# Fitting an antibody to ribosomal protein bS6

How can antibody loops grip a surface of strands and loops where greasy side chains lie among charged ones? The binder must cover nonpolar atoms without stripping charges of their water and leaving them unpartnered. The target here is small ribosomal subunit protein bS6 from the Terrabacteria group, possibly a single domain of it.

Target sequence: MTKYEILYIIRPNIEEEAKKALVERFDSILTDNGAANLESKDWETRKLAYEIQDFREGIYHIVTLEAATDSEALSEFDRLAKINGDILRHMITKVEA

Starting antibody Fv: VH: QVHLEESGGGLVKPGGSLRLSCVASGFTFSDYLMSWIRQAPGKGLEWLSYIGSSGKTISNADSMKGRFTISRDNARSSLYLQVHSLRVEDTAVYYCARVVVDIDGISLPLDHWGQGTLVTVSS VL: QSALTQPPSASGTPGQRVTISCSGSSSFGSNYKVHWYQQLPGTAPKLLIYSNNQRPSGVPDRFSGSRSGTSASLAISGLRSEDEADYYCAASNIFRQTWVFGTGTKVTVL

A model of the two together, with the target as the first chain:
Amino acid sequence: MTKYEILYIIRPNIEEEAKKALVERFDSILTDNGAANLESKDWETRKLAYEIQDFREGIYHIVTLEAATDSEALSEFDRLAKINGDILRHMITKVEA
Amino acid sequence: QVHLEESGGGLVKPGGSLRLSCVASGFTFSDYLMSWIRQAPGKGLEWLSYIGSSGKTISNADSMKGRFTISRDNARSSLYLQVHSLRVEDTAVYYCARVVVDIDGISLPLDHWGQGTLVTVSS
Amino acid sequence: QSALTQPPSASGTPGQRVTISCSGSSSFGSNYKVHWYQQLPGTAPKLLIYSNNQRPSGVPDRFSGSRSGTSASLAISGLRSEDEADYYCAASNIFRQTWVFGTGTKVTVL
């Protein structure tokens, strides 16, 4: 089992119930595809450090998890996050021991 | 020009309390995370706490043991640290610092610091 | 609470190159960035290097940073008397919501 850390940024004007559903959906994508010890929380709503698109702020959400190196959890997360219109940016980082 | 000015330090007896303040100017305070750091005489830097731009996200070092409370007032461009139940080992210069988010969004350098305010805890 | 390990002191003569190491544990992580702070005598710390090797505006190019694995290094080339100060590495981890400072290195110019 390898530890992973995910940061993803949700558009700032999302409706509160839609944001809750988004986070729950992406948590379930991870756990349904082999992730364990999932910790998922909002970190900060903040202004982005530089002008890089049409958005100047976002809701930063952080997730920690454990998964086998051959599990589909991370690849399925990555695939679905790329096509979700409410996720502005995401980063998946392997935590090396 | 970015400027941070700490105040509220002084001599206090063990068990006492102080409220430290940091007034910011030269930037939009509400856009930035803020942090408190201390340095005991002749010692290194010790991180104490940070607070998110809206004041809702707070992270504290274990060394604070629930005795220190960070807060901010964005309307006054001010950061606060309420310190309670002070002990001799809390004697230090207390700095406020502005936190920026790194390019990758995962680390938090302190790009501007105040001059510090000295807290001396002595019986 | 873990600190990043630095040598307690380093020294050189004017014009020499001085390097300062910064060693972390495995919790330091591969994707986290190291920052460096300079503290001149009697003054507040100042950000010297961020993101392993980036210089803020106003920092001379004789200061450089690097990172390899769990270790980072600050180099001061062309050492000058005004470089006599304490130097701290640091890292933060938003997933653990913490900062870790190095133990500090006193640089003396002989």
């Amino acid at each position: 089992m390898t530890k992973y850390e995910i940061l993803y940024i949700i558009r700032p004007n999302i409706e509160e119930e839609a944001k809750k559903a988004l986070v729950e959906r992406f948590d379930s994508i991870l756990t349904d595809n082999g992730a364990a010890n999932l910790e998922s929380k909002d970190w900060e709503t903040r202004k982005l450090a530089y002008e890089i698109q049409d958005f100047r702020e976002g809701i930063y959400h952080i997730v920690t998890l454990e998964a086998a190196t051959d599990s589909e959890a991370l690849s399925e997360f990555d695939r679905l996050a790329k096509i979700n219109g409410d996720i502005l940016r995401h980063m998946i980082t392997k935590v090396e021991a | 020009q970015v400027h941070l000015e700490e105040s509220g330090g002084g001599l206090v007896k063990p068990g006492g309390s102080l409220r430290l303040s940091c007034v910011a100017s030269g930037f939009t305070f509400s856009d930035y995370l803020m942090s408190w750091i201390r340095q005991a005489p002749g010692k290194g830097l010790e991180w104490l706490s940070y607070i998110g731009s809206s004041g809702k996200t707070i992270s504290n070092a274990d060394s604070m043991k629930g005795r220190f409370t960070i807060s901010r007032d964005n309307a006054r461009s001010s950061l606060y640290l309420q310190v309670h139940s002070l002990r001799v080992e809390d004697t230090a210069v207390y700095y406020c610092a502005r936190v920026v988010v790194d390019i990758d969004g995962i680390s938090l350098p302190l790009d501007h610091w105040g001059q510090g305010t000295l807290v001396t805890v002595s019986s | 609470q873990s600190a990043l390990t630095q040598p307690p002191s380093a020294s050189g003569t004017p014009g020499q190159r001085v390097t300062i190491s910064c060693s972390g544990s495995s919790s330091f992580g591969s994707n986290y960035k190291v920052h460096w702070y300079q503290q001149l005598p009697g003054t507040a710390p100042k950000l010297l290097i961020y993101s392993n090797n980036q210089r803020p505006s106003g920092v001379p190019d004789r200061f450089s940073g690097s990172r390899s694995g769990t270790s980072a290094s600050l180099a001061i080339s062309g050492l000058r008397s005004e470089d006599e100060a304490d130097y701290y590495c640091a890292a933060s981890n938003i997933f653990r919501q913490t900062w870790v400072f190095g133990t500090g290195t006193k640089v003396t110019v002989l």

All structures and binding outcomes below are model outputs rather than measurements. HC and LC mark the antibody's heavy and light chains, each numbered sequentially, and residues without a prefix belong to the target. Each variant is built on and compared with the incumbent, the best design so far.

## 1. HC G105H and LC F95T

What happens when CDR-H3 gains a histidine and CDR-L3 trades phenylalanine for threonine?

Predicted binding holds steady, and neither edit is kept. HC G105 grazes L7 and Y60, whereas histidine finds no lasting partner. LC F95 rests against E5, I6, L7 and I62. Threonine retains E5 and I62 and hydrogen-bonds to E5, perhaps offsetting the lost ring. Elsewhere, new packing appears while HC T57 and HC I103 lose hydrogen bonds.

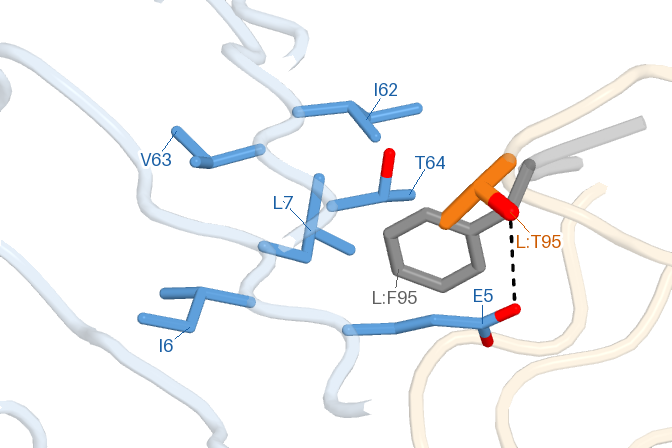
LC F95T near E5, I6, L7 and I62, with the old side chain gray, the new one orange and target residues blue. Throughout, dashed lines are the polar contacts of just the one model drawn; the text goes by what most predictions agree on, which may be fewer bonds.

## 2. HC P109I

How does isoleucine fare in place of this CDR-H3 proline?

The edit is predicted to diminish binding and is dropped. HC P109 has no steady target contact, and the variant cannot be placed reliably, so contacts offer no explanation. Proline's constrained backbone may help shape the loop.

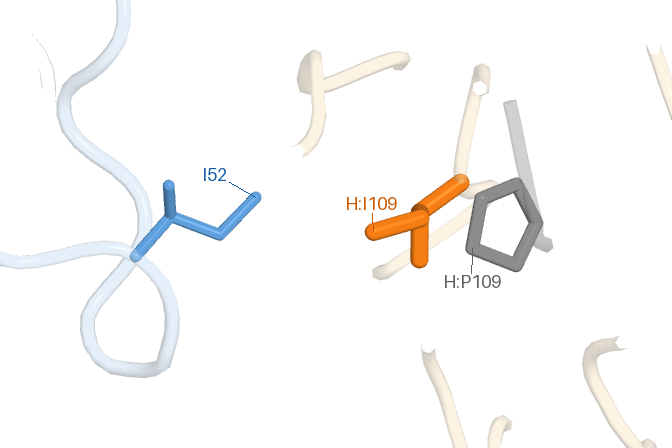
HC P109I with target I52.

## 3. LC F95R

What does a positive charge do at this CDR-L3 position?

It is predicted to diminish binding sharply, so the incumbent stays. Arginine might in principle pair with E5, but no dependable pose emerges. The phenylalanine also covers I6, L7 and I62, a largely nonpolar patch that probably suits a charged group poorly.

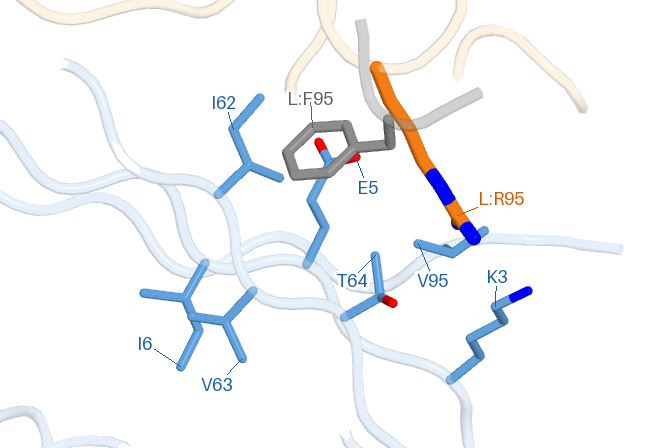
LC F95R among K3, E5, I6 and I62.

## 4. HC L108N

What follows from swapping this CDR-H3 leucine for asparagine?

The swap is predicted to diminish binding and is discarded. Leucine lies against W43, while the variant's pose is uncertain. Asparagine is similar in size but polar, so the tryptophan probably favors a hydrocarbon neighbor.

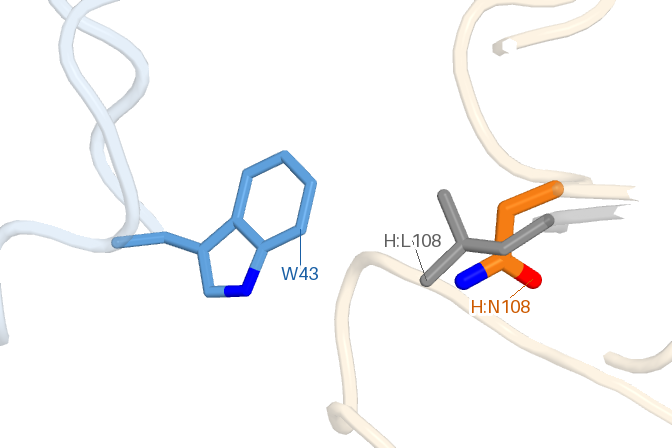
HC L108N beside W43, with the variant overlaid on the earlier design's pose.

## 5. HC T57R and LC F95G

How do arginine in CDR-H2 and glycine in CDR-L3 work together?

They are predicted to diminish binding greatly, and both are rejected. HC T57 hydrogen-bonds to E44 and the W43 backbone, but the variant has no trustworthy placement. Arginine may be too long here, and glycine removes the ring covering I62 and its neighbors. Their effects cannot be separated.

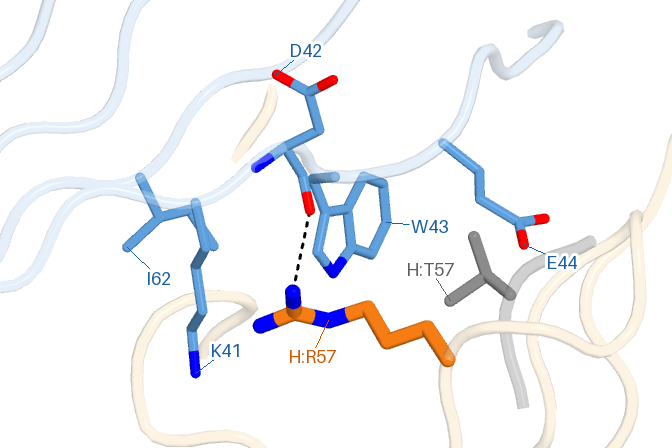
HC T57R near K41, W43 and E44.

## 6. LC S30Y

What comes of an aromatic ring at this CDR-L1 position?

Predicted binding is essentially unchanged, so serine stays. It only brushes K94 and E96, whereas tyrosine packs against E96. Covering a charged, probably exposed side chain seems to earn little.

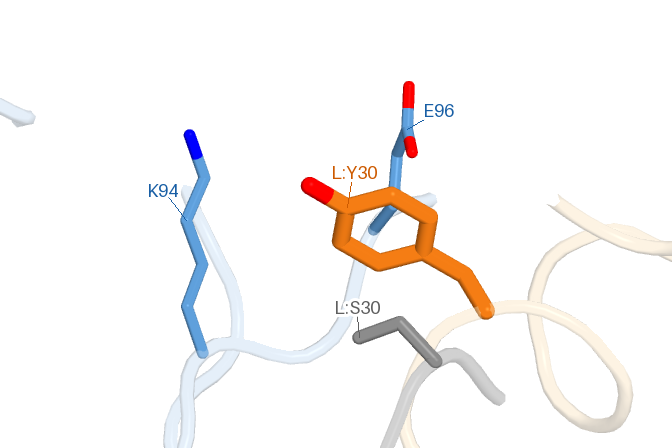
LC S30Y beside K94 and E96.

## 7. HC T57I and LC N31Y

What if larger side chains replace polar ones in CDR-H2 and CDR-L1?

The pair leaves predicted binding about level and is not adopted. At HC 57, hydrogen bonds to W43 and E44 give way to packing on the same residues. LC Y31 loses asparagine's hydrogen bond to T93 but leans on T93 and M91, and HC I103 gains contact with Y50. Packing may compensate for the missing bonds.

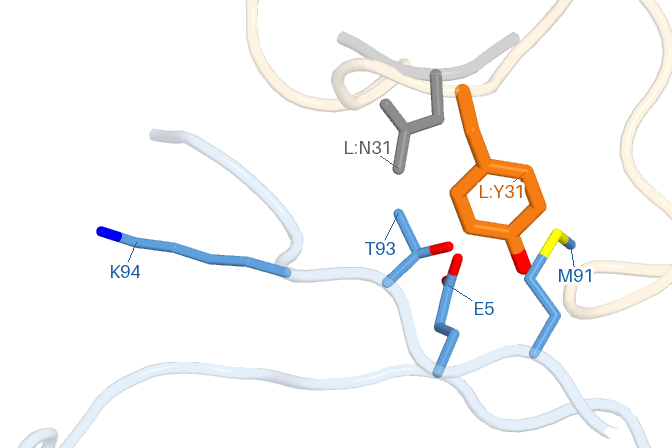
LC N31Y near E5, M91 and T93.

## 8. HC G52Y

What is the effect of turning this CDR-H2 glycine into tyrosine?

Tyrosine is predicted to diminish binding severely, and the incumbent stands. Glycine just skims E44, and the variant yields no reliable pose. An added side chain may crowd the target or distort the loop that presents HC S53 to E44.

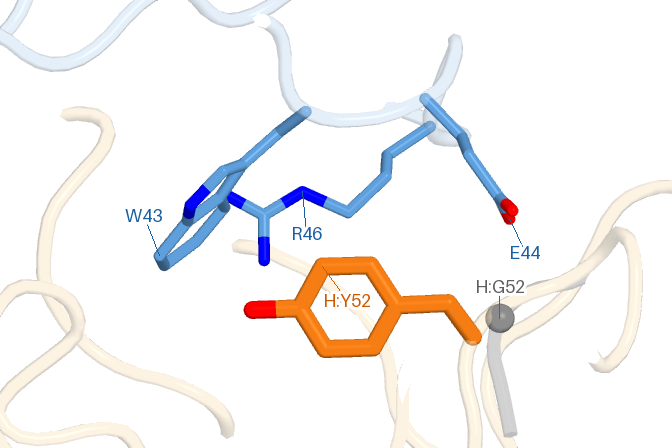
HC G52Y near W43, E44 and R46.

## 9. HC V101I and LC F95T

How does threonine in CDR-L3 combine with isoleucine in CDR-H3?

The combination is predicted to diminish binding and is set aside. HC V101 sits against R46 and LC F95 covers the I62 patch, but the variant's contacts are unresolved. Threonine is tolerated in variant 1, which casts suspicion on the bulkier isoleucine, though neither edit is tested alone.

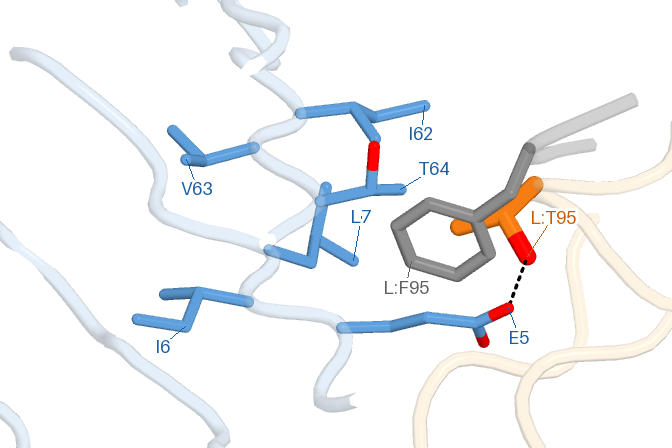
LC F95T near E5, I6, L7 and I62.

## 10. LC F95L

What changes when this CDR-L3 side chain stays nonpolar but loses its ring?

Leucine is predicted to diminish binding, so phenylalanine remains. No convincing pose shows whether leucine reaches the ring's partners, E5, I6, L7 and I62. Hydrophobicity alone appears insufficient. Shape probably matters, and threonine's hydrogen bond in variant 1 may be another way to fit.

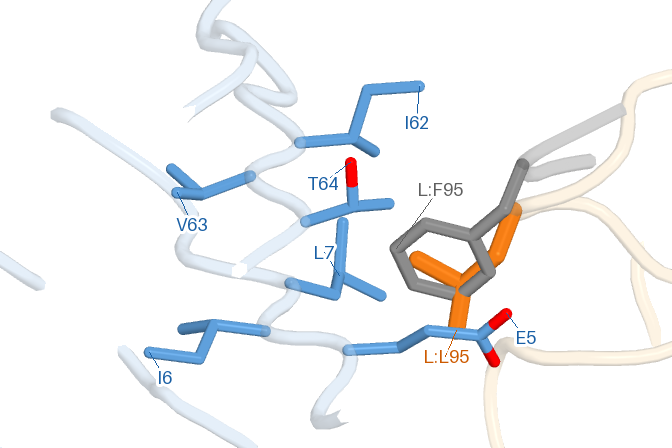
LC F95L near E5, I6, L7 and I62, with the variant overlaid on the earlier design's pose.

## 11. HC D104M and LC N31S

What do methionine in CDR-H3 and serine in CDR-L1 bring?

Predicted binding is much the same, and neither is retained. HC 104 exchanges packing on M91 for a backbone hydrogen bond to R89, a bond HC I103 loses. LC S31 still touches T93 but lacks asparagine's hydrogen bond. Gains and losses appear to cancel.

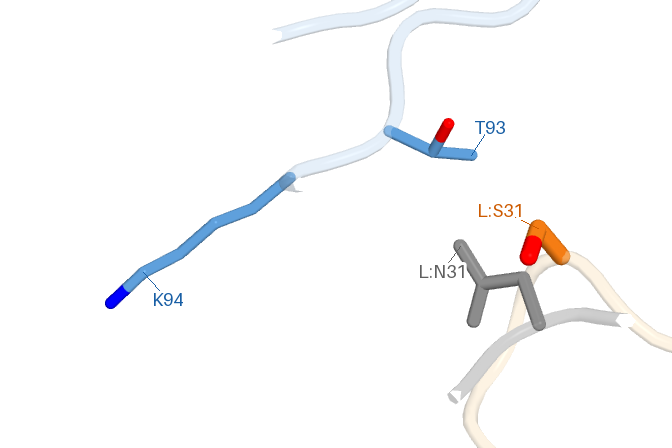
LC N31S beside T93 and K94.

## 12. HC I103Q and LC F95N

How does the design respond to amides in CDR-H3 and CDR-L3?

The pair is predicted to diminish binding steeply and is dropped. The variant's pose is undetermined. HC I103 bonds to R89 through its backbone, which glutamine could also do, while asparagine cannot reproduce the ring's nonpolar cover over L7 and I62. Either edit may contribute.

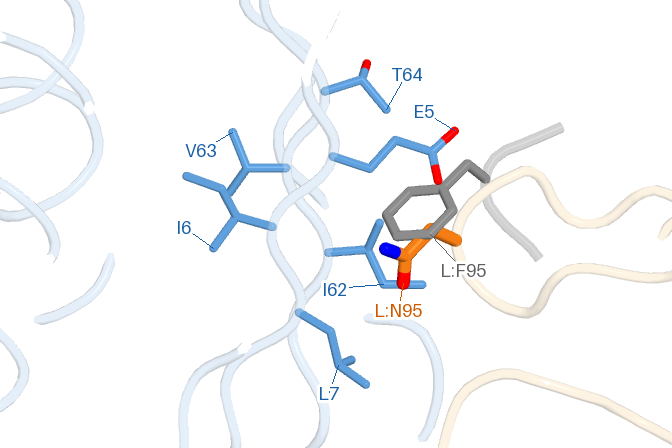
LC F95N near E5, I6, L7 and I62.

## 13. HC V100L

What does one extra carbon do at this CDR-H3 position?

The edit is predicted to boost binding, and this variant becomes the incumbent. Valine has no persistent target contact, and leucine merely grazes R46. However, the pose shifts: HC V101 gains packing on K47 and A49, and the HC G105 backbone hydrogen-bonds to R46. Leucine probably acts indirectly by repositioning the loop.

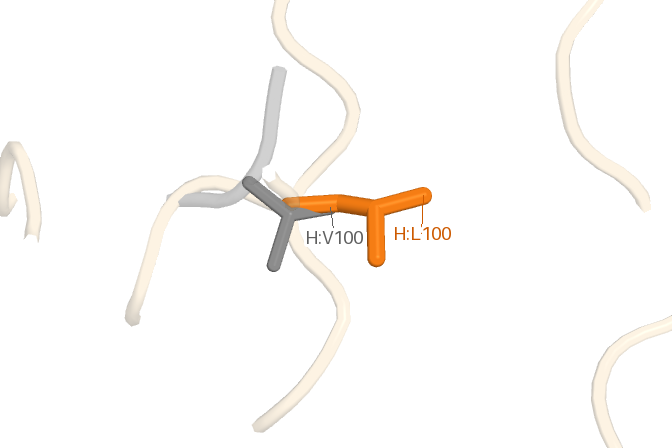
HC V100L, with no target residue close enough to be drawn.

## 14. HC Y32Q and LC N93D

What results from glutamine in CDR-H1 and aspartate in CDR-L3?

Together they are predicted to boost binding, and both join HC V100L in the incumbent. Their own contacts do not explain this. Glutamine loses tyrosine's faint touch on K47, and aspartate puts a like charge near E5, which asparagine only brushes.

The benefit may arise elsewhere. HC D104 forms a salt bridge with R89, HC I106 packs against Y60 and HC S53 gains a hydrogen bond to E44, although HC V101 leaves K47. Neither edit can be credited alone.

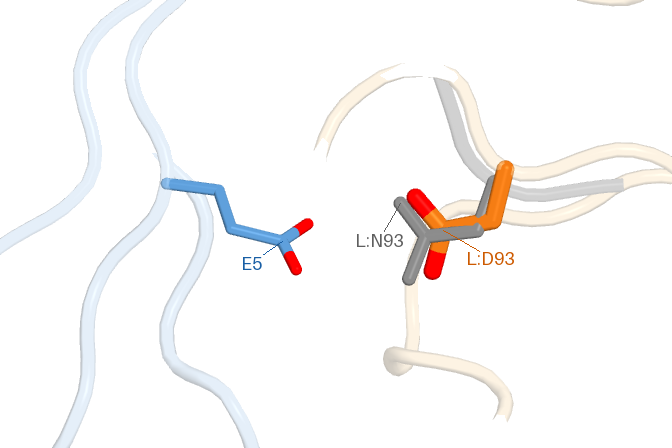
LC N93D beside E5.

## 15. HC G52S and LC F95T

How does serine in CDR-H2 pair with threonine in CDR-L3?

These edits are predicted to diminish binding heavily, and neither is kept. In the incumbent, HC G52 skims E44 and LC F95 contacts E5, I6, I62 and T64. The variant cannot be positioned with confidence. Alongside variant 8, this suggests that HC 52 needs glycine, although threonine may share the blame.

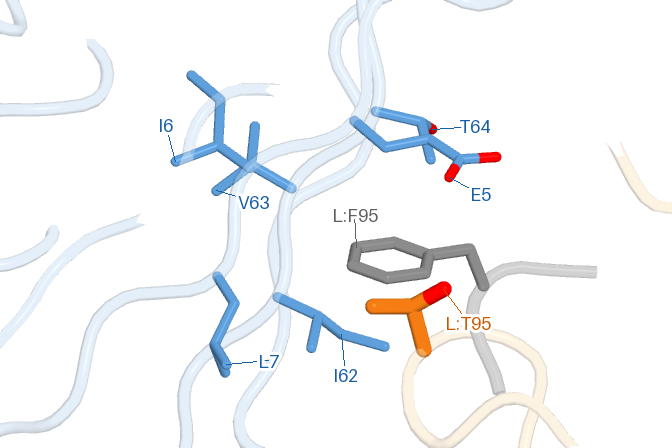
LC F95T near E5, I6, I62 and T64, with the variant overlaid on the earlier design's pose.

## What this target wants from a binder

The best design is variant 14, carrying HC Y32Q, HC V100L and LC N93D. It has a confidently modelled interface and is predicted to bind far better than the start.

Final sequences: VH: QVHLEESGGGLVKPGGSLRLSCVASGFTFSDQLMSWIRQAPGKGLEWLSYIGSSGKTISNADSMKGRFTISRDNARSSLYLQVHSLRVEDTAVYYCARVLVDIDGISLPLDHWGQGTLVTVSS VL: QSALTQPPSASGTPGQRVTISCSGSSSFGSNYKVHWYQQLPGTAPKLLIYSNNQRPSGVPDRFSGSRSGTSASLAISGLRSEDEADYYCAASDIFRQTWVFGTGTKVTVL

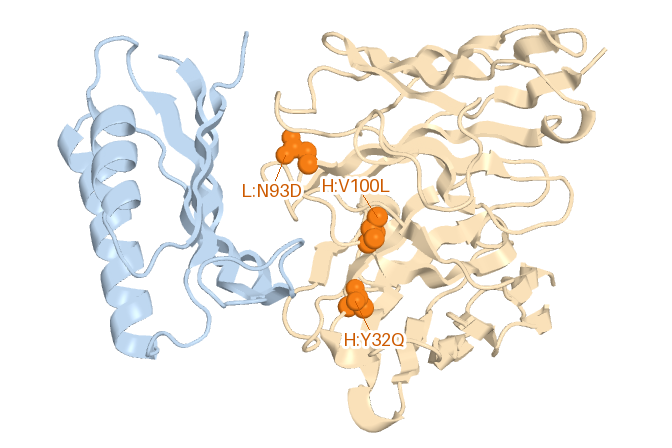
The final complex, with the target pale blue, the binder pale orange and side chains that differ from the start shown as orange spheres.

The predictions favor nonpolar cover for W43 from HC L33, HC I106, HC L108 and LC I94, with HC Y50 adding a hydrogen bond. They also favor an aromatic ring at LC 95 over I6, I62 and T64.

Polar partners complete the modelled interface. HC S53 and HC T57 hydrogen-bond to E44, and LC N31 to E5 and T93, though HC 57 and LC 31 tolerate some substitution. Salt bridges join HC D31 to K47, HC D104 to R89 and LC R96 to E5.

Loop shape seems to matter too, with the predictions favoring glycine at HC 52, leucine at HC 100 and proline at HC 109. They argue against bulk at HC 52, a polar amide at HC 108, and arginine or leucine at LC 95.